# Nanobody substitutions against a Liberibacter lysozyme

The target was lysozyme from Candidatus Liberibacter solanacearum.

Target sequence: MAITEQQADDLLKWDVSKCLSQVFTVSPILIHAGENRISAIGDFVFNFGIGRYRASALRKCVDAEDWVTASHEIRKWVFAGGKKLNGLVLRGEVEAELLLKN

Starting nanobody (VHH), numbered sequentially: EVQLLESGGGEVQPGGSLRLSCAASGFTLSDYNASWYRQAPGKQREWVSTILVRGVTFYAESVKGRFTISRDNAKNTLYLQMSSLRAEDTAVYYCATSLAKLIGGVFIFVASYWGQGTLVTVKP

Predicted starting complex, target first:
């Protein structure tokens, strides 16, 4: 079934909002930590899921506002199905940079 | 033309209530995350509350249980119902909206709009 460009855009908005809701529920500190840090963790959760974030050392660093250590932890997440993927490496470098720019 | 216009501020006695309104024009408010911030004289701007696109709400610990954020999509208006007001709630209150999108595989905030503020004074 074909959807309009506006309907597709609206669905993407809802997906992003769901991700932000999950992130803010698990780490309320992020609500006012600045857009760069929210973007970094939102992107991580979008890629790996809220369950992995919740259980991660990354989440502990975020909750402690230890952005330097968080930037190191977020870079470690580079495997899918047991394979290191270049896309995940690049994602991690961008996210790490965002965590430090606030 | 995008505009956020706060109203409903004023003077109130401790323990009193006020409802702030933030009327949005030029965009559909319910497509955006919406927040209230406040700034007391000589202090940094402080986050108060947020309502997400999907309706989930969050509150600063200092206002939890006393303030309620909501919106009326038909009126394109954001609200902050404040009760049990205290002297430390005296501030200029601002509404703000934001929109995040996934661009090139990265979460990016692409729009952020702010109102001009409405003054709330809780008399001693």
């Amino acid at each position: 079934m074909a959807i309009t460009e506006q309907q597709a855009d609206d669905l993407l908005k809802w997906d992003v909002s769901k991700c932000l809701s999950q992130v803010f529920t698990v780490s309320p500190i992020l609500i006012h930590a600045g857009e760069n840090r929210i973007s970094a963790i939102g992107d991580f959760v979008f890629n790996f899921g809220i369950g992995r974030y919740r259980a991660s050392a990354l989440r502990k660093c975020v909750d402690a506002e230890d952005w330097v250590t968080a930037s190191h932890e977020i870079r470690k997440w580079v495997f899918a199905g047991g394979k290191k993927l270049n896309g995940l490496v690049l994602r991690g470098e961008v996210e790490a940079e965002l965590l430090l720019k606030n | 033309e995008v505009q956020l216009l706060e109203s409903g501020g004023g003077e109130v006695q401790p323990g009193g209530s006020l409802r702030l309104s933030c009327a949005a024009s030029g965009f559909t408010l319910s497509d955006y995350n919406a927040s209230w911030y406040r700034q007391a004289p000589g202090k940094q701007r402080e986050w108060v509350s947020t309502i997400l696109v999907r309706g989930v709400t969050f509150y600063a610990e200092s206002v939890k249980g006393r303030f309620t954020i909501s919106r009326d999509n038909a009126k394109n208006t954001l609200y902050l119902q404040m009760s049990s007001l205290r002297a430390e709630d005296t501030a200029v209150y601002y509404c703000a909206t934001s929109l995040a999108k996934l661009i090139g595989g990265v979460f990016i905030f692409v729009a952020s709009y702010w109102g001009q503020g409405t003054l709330v004074t809780v008399k001693p």

All structures and effects on binding were computed, not measured.

## Round 1: F107L/I108L

In the binder's CDR3, F107 packed against target V16, C19, L20, S39, G42, D43 and F46, while I108 grazed target S39. With leucine at both positions, the modelled interaction became much weaker. No reliable pose emerged. Losing the broadly engaged ring was a plausible cause, though the pair did not isolate it.

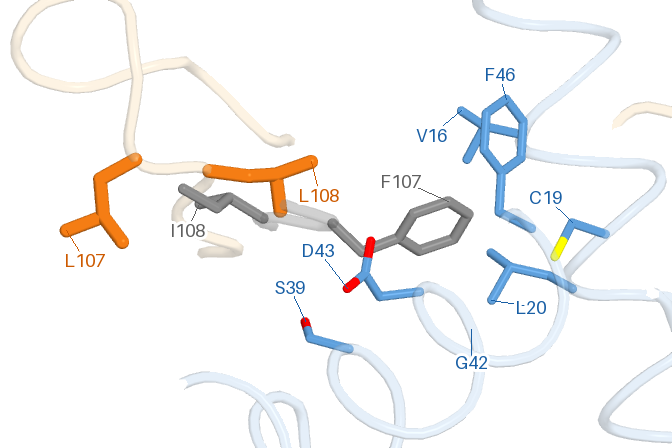
F107L/I108L laid onto the parent's pose, with old side chains gray, new ones orange and target residues, including V16, L20 and F46, blue. Each close-up shows one of several predicted models, with close polar atoms joined by dashes; the text goes by what most predictions agree on, which may be fewer bonds.

## Round 2: F109N

Asparagine replaced CDR3 residue F109, which lay against target E35 and I38. The calculation disfavored the substitution and could not place the binder with confidence. A small amide probably could not cover I38 as the ring had.

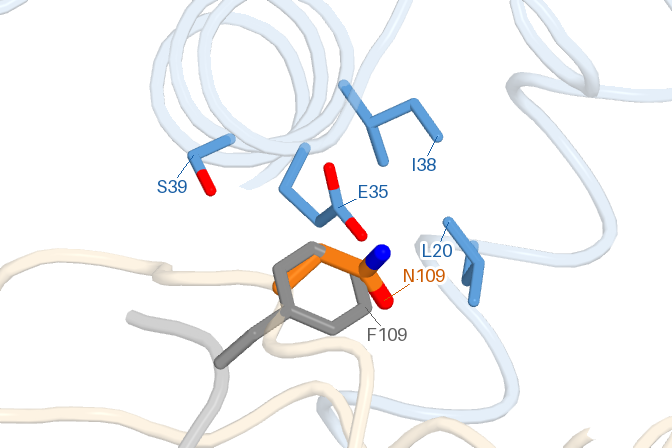
F109N beside target L20, E35, I38 and S39.

## Round 3: V53K/F109A

This pair changed V53 in CDR2, which touched target S17, and removed the F109 ring from target E35 and I38. Predicted binding weakened sharply, leaving no dependable pose. Lost ring packing would fit round 2, but the lysine may also have contributed.

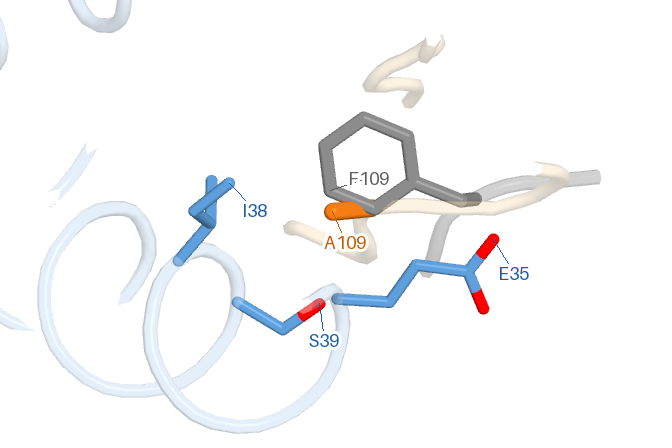
F109A beside target E35, I38 and S39.

## Round 4: V106R

Arginine replaced V106, a CDR3 residue that only brushed target D43. The modelled interaction grew stronger, and the variant became the parent. R106 made light contact with target D43 and V94. A positive charge near the acidic D43 may have helped, although no salt bridge was seen.

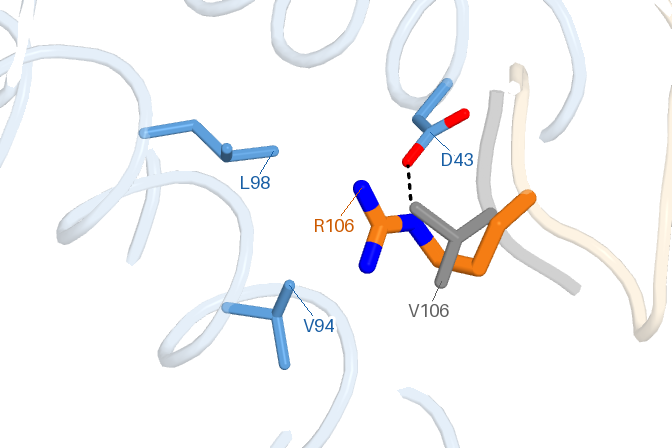
V106R near target D43, V94 and L98.

## Round 5: V53Y/R54Y

In CDR2, V53 grazed target S17, while R54 lay against target W14, S17 and K18 and made a backbone hydrogen bond to S17. Two tyrosines here weakened the modelled interaction. Y53 packed against target K13 and S17, and Y54 kept the arginine's neighbors but lost the hydrogen bond. The bulky rings may have shifted the loop.

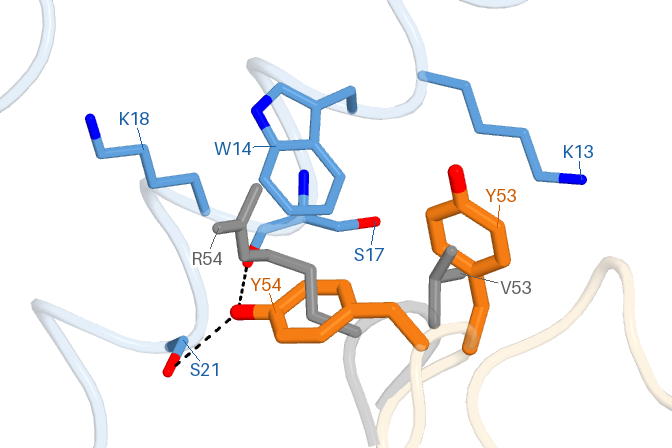
V53Y/R54Y with target K13, W14, S17 and K18.

## Round 6: R106I

The binder's R106, loosely touching target D43 and V94, became isoleucine. This was disfavored by the calculation. I106 had the same marginal contacts, which suggested that arginine's advantage over both valine and isoleucine lay in its charge or reach.

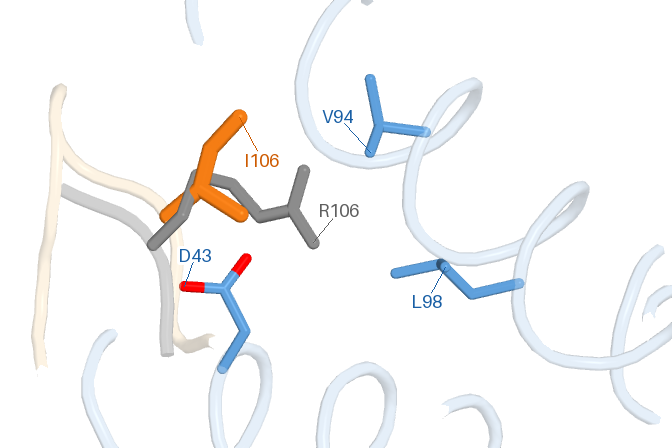
R106I near target D43, V94 and L98.

## Round 7: F58Q

Glutamine replaced CDR2 residue F58, which rested on target F24 and I31. The modelled interaction became far weaker, and the binder's placement was uncertain. A polar amide was probably a poor partner for these two hydrophobic side chains.

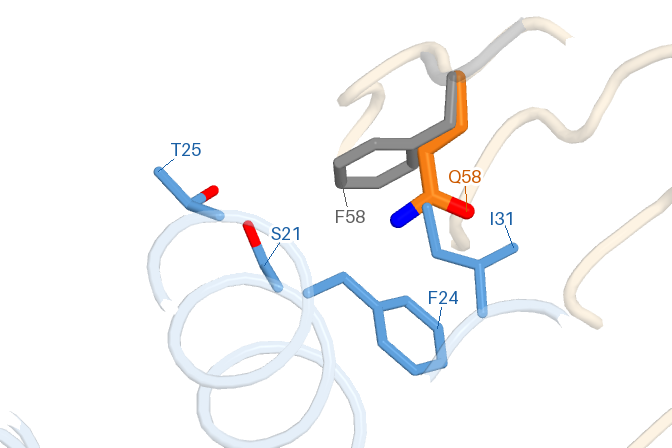
F58Q laid onto the parent's pose near target F24, T25 and I31.

## Round 8: F107L

The binder's F107, nestled among target residues including V16, L20, G42 and F46, was changed to leucine on its own. The calculation strongly disfavored it and gave no reliable pose. This substitution was therefore enough for a loss like that in round 1, perhaps because leucine filled the site less completely.

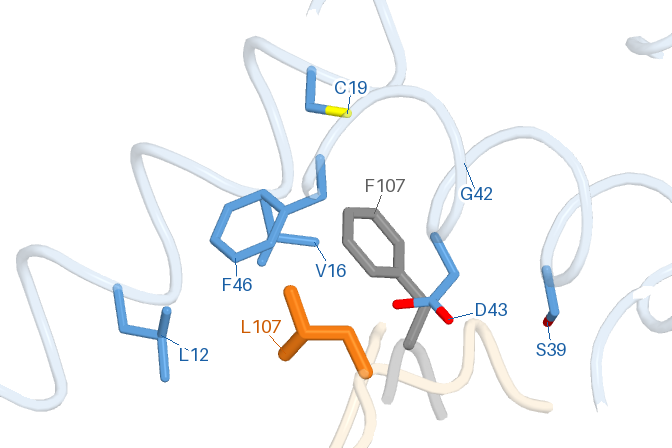
F107L among target V16, C19, G42, D43 and F46.

## Round 9: N33M

Methionine replaced N33 in CDR1, which scarcely reached target S17 and L20. Predicted binding strengthened, and N33M was carried forward. M33 packed against target F24, and binder S98 gained a hydrogen bond to target E35. The longer, nonpolar side chain likely extended the hydrophobic contact around F24.

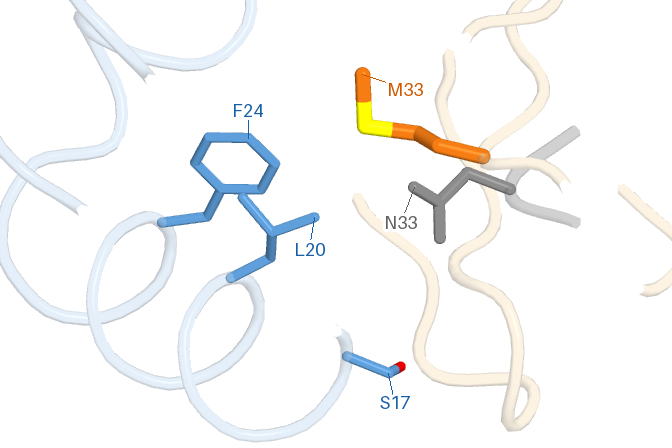
N33M with target S17, L20 and F24.

## Round 10: L52S/F58M

Both substitutions fell in CDR2, where L52 covered target L20, S21 and F24, and F58 met target F24 and I31. Together they greatly weakened the modelled interaction. No pose could be trusted, but reduced packing around F24 was a likely reason.

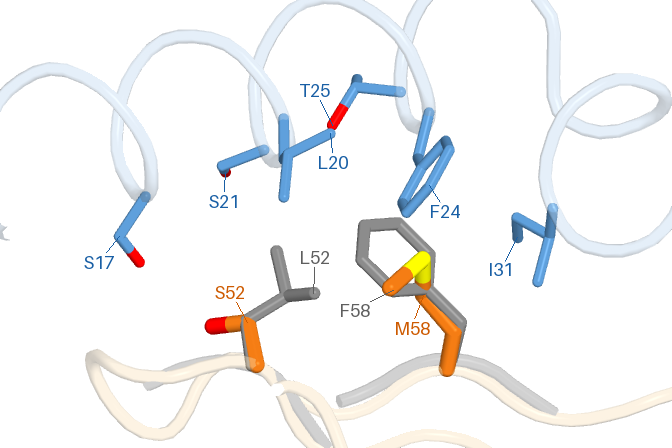
L52S/F58M laid onto the parent's pose near target L20, S21, F24 and I31.

## Round 11: L52Q/S98D

The binder's L52 sat against target L20, S21 and F24, and S98 in CDR3 hydrogen-bonded to target E35. Glutamine and aspartate in their places were heavily disfavored by the calculation, with no settled pose. Polarity on the hydrophobic patch, repulsion from E35, or both could have been responsible.

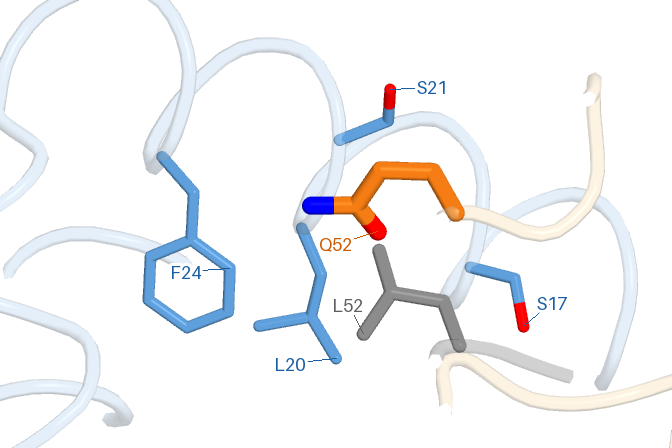
L52Q beside target S17, L20, S21 and F24.

## Round 12: F58D/S98E

Acidic residues replaced binder F58, which touched target F24 and I31, and S98, the hydrogen-bond partner of target E35. Predicted binding fell steeply, and no convincing pose remained. Burying one carboxylate and placing another near E35 could each have been costly.

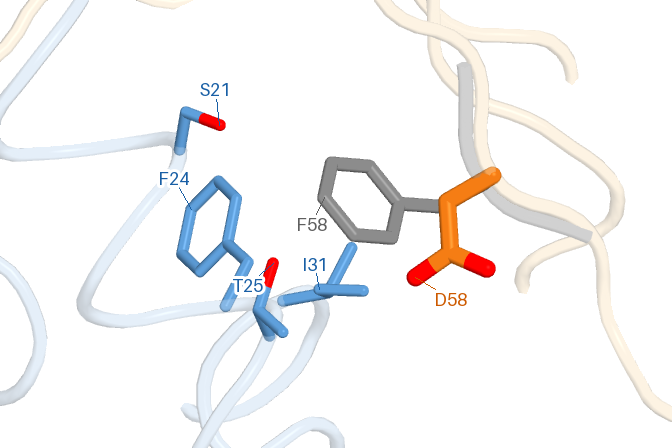
F58D laid onto the parent's pose near target F24, T25 and I31.

## Round 13: L52T

Threonine alone replaced binder L52 at its contact with target L20, S21 and F24. The modelled interaction got weaker. T52 hydrogen-bonded to target S21. Elsewhere, binder R54 gained a hydrogen bond to the target W14 backbone, F58 reached target T25, and S98 lost its bond to target E35. The new contacts apparently did not repay the loss of leucine's packing.

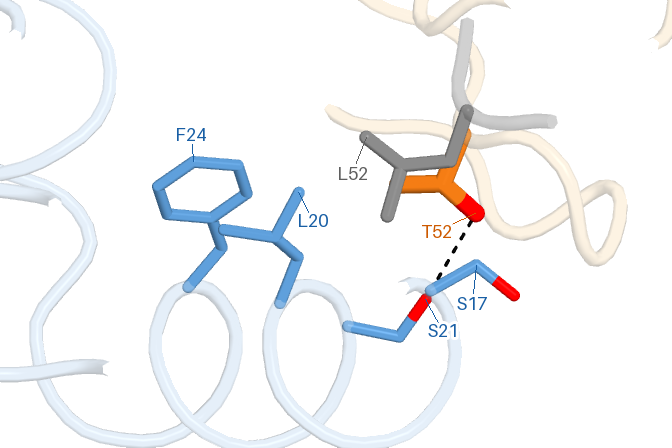
L52T beside target S17, L20, S21 and F24.

## Round 14: F58L/F107L

Leucines replaced binder F58, on target F24 and I31, and F107, on target V16, C19, L20, G42 and D43. The calculation disfavored the pair. L58 kept both partners, whereas L107 stopped packing against C19 and D43 but added a backbone hydrogen bond to D43. Binder T50 gained target I31, while L52 lost target L20 and S98 lost its hydrogen bond.

Leucine again seemed too small for position 107. The loss was milder than in round 8, but the parent differed and the contacts did not clearly explain why.

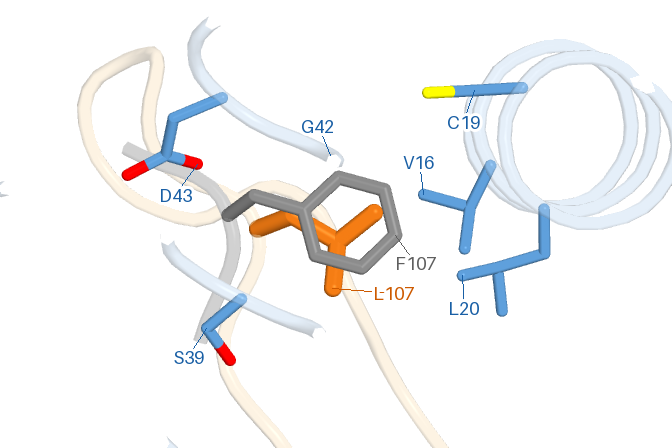
F107L among target V16, C19, L20, S39, G42 and D43.

## Round 15: R54K/A100I

The binder's R54 lay against target W14 and S17, and A100 in CDR3 just reached target V16. With lysine and isoleucine there, the modelled interaction became stronger, and both entered the parent.

K54 kept the packing and made a backbone hydrogen bond to target S17, while I100 packed against target V16. Binder V56 and F58 gained contact with target S21, and F58 with target T25, although S98 lost its bond to target E35 and F107 its packing on target D43. Added nonpolar bulk or a better-seated CDR2 may have helped, but neither substitution was tested alone.

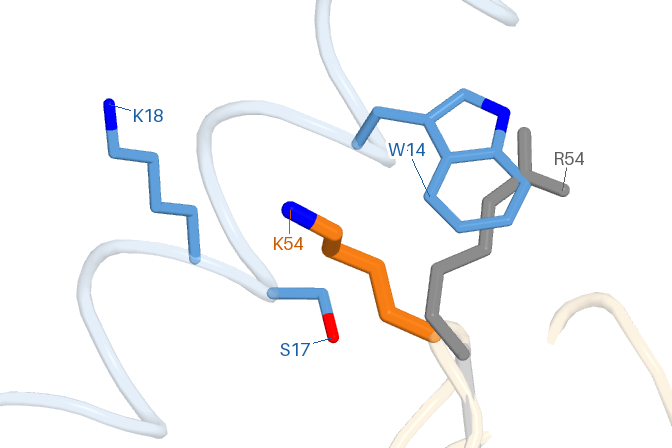
R54K with target W14, S17 and K18.

## Round 16: L52Q/F109N

Amides replaced binder L52, on target L20, S21 and F24, and F109, on target E35 and I38. A much weaker modelled interaction resulted. Q52 only skimmed the surface, and N109 traded packing for a backbone hydrogen bond to E35. Binder I100 shifted from target V16 to L20, and V56 and R106 of the binder also lost packing. Giving up two hydrophobic contacts probably loosened both loops.

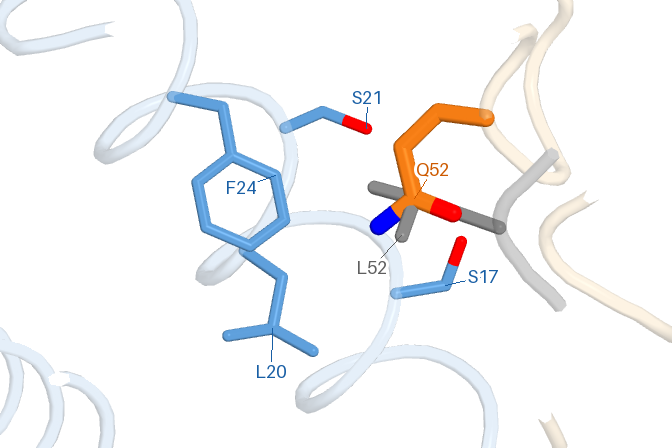
L52Q beside target S17, L20, S21 and F24.

## Round 17: K54T/S112G

The binder's K54 touched target W14 and S17, with a backbone hydrogen bond to the latter, and S112 in CDR3 hydrogen-bonded to target E35. The change to threonine and glycine was favored by the calculation and carried forward.

T54 kept the lysine's contacts and added a hydrogen bond to target S17, while G112 had no lasting target contact. Binder D31, I100 and F107 gained packing on target K13, I38 and D43, respectively. In exchange, V56 left target S21, I100 left target V16, and F107 lost its backbone bond to target S39. The threonine hydroxyl may have helped, as may glycine's flexibility, but their effects were not separated.

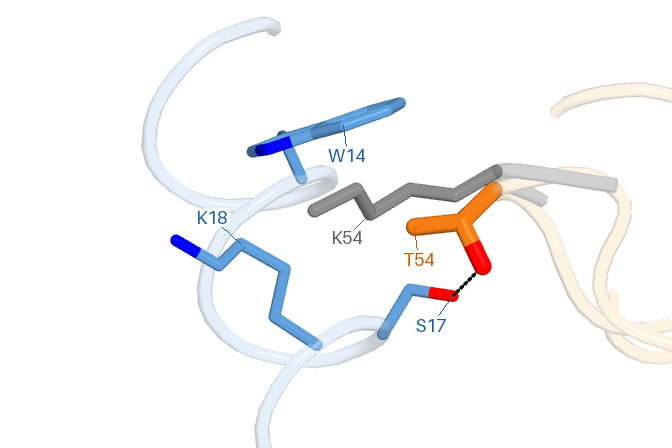
K54T with target W14, S17 and K18.

## Round 18: L52R

Arginine replaced binder L52, still seated on target L20, S21 and F24. The calculation strongly disfavored it and found no reliable pose. A long, charged side chain probably could not be accommodated on this largely nonpolar patch.

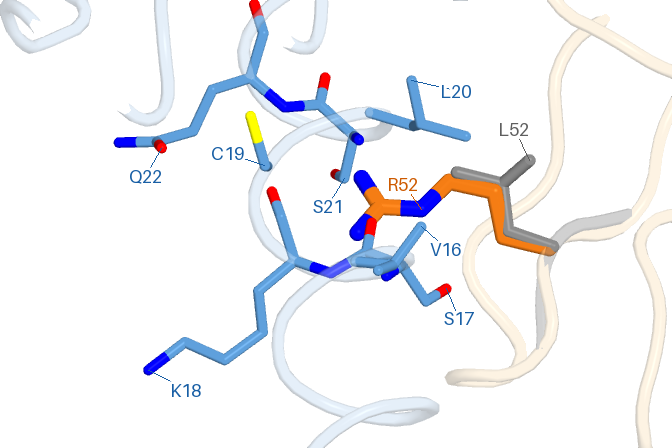
L52R laid onto the parent's pose near target S17, L20 and S21.

## The best design and what the target wants

The round 17 variant was the best overall. It carried N33M/R54T/A100I/V106R/S112G and had a confidently modelled interface, with a predicted interaction far stronger than at the start.

Final sequence: EVQLLESGGGEVQPGGSLRLSCAASGFTLSDYMASWYRQAPGKQREWVSTILVTGVTFYAESVKGRFTISRDNAKNTLYLQMSSLRAEDTAVYYCATSLIKLIGGRFIFVAGYWGQGTLVTVKP

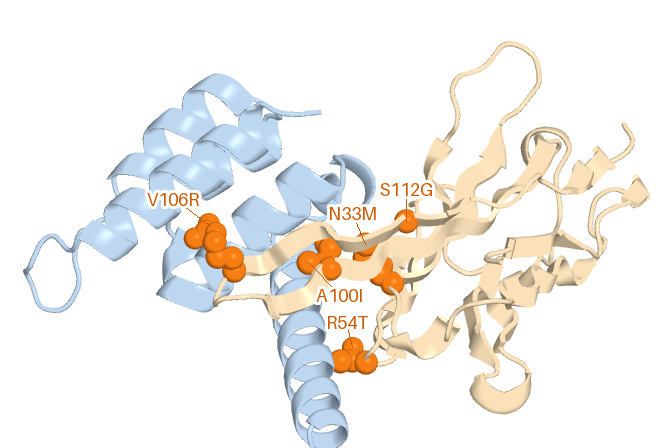
The final complex, with the target pale blue, the binder pale orange and side chains that differ from the start as orange spheres.

The predictions favored hydrophobic side chains against the target's helices. In CDR3, phenylalanine was preferred at 107, in the site lined by target V16, C19, L20, G42 and F46, and at 109, beside target E35. The patch formed by target L20, F24 and I31 was best served by binder L52, F58 and M33. Binder W47, T50 and L102 added packing, and D31 formed a salt bridge with target K13, but these positions were never varied.

Around that core, the predictions favored arginine at 106, near target D43 and V94. They also favored threonine at 54, hydrogen-bonded to target S17, along with isoleucine at 100 and glycine at 112, although each of these three arrived as part of a pair.

By the same calculations, the changes to avoid were polar or charged residues at 52, 58 and 109, leucine at 107, and paired tyrosines at 53 and 54. Acidic residues at 98 were suspect but never tested alone. Where a new hydrogen bond replaced packing at 52, 107 or 109, predicted binding was still weaker.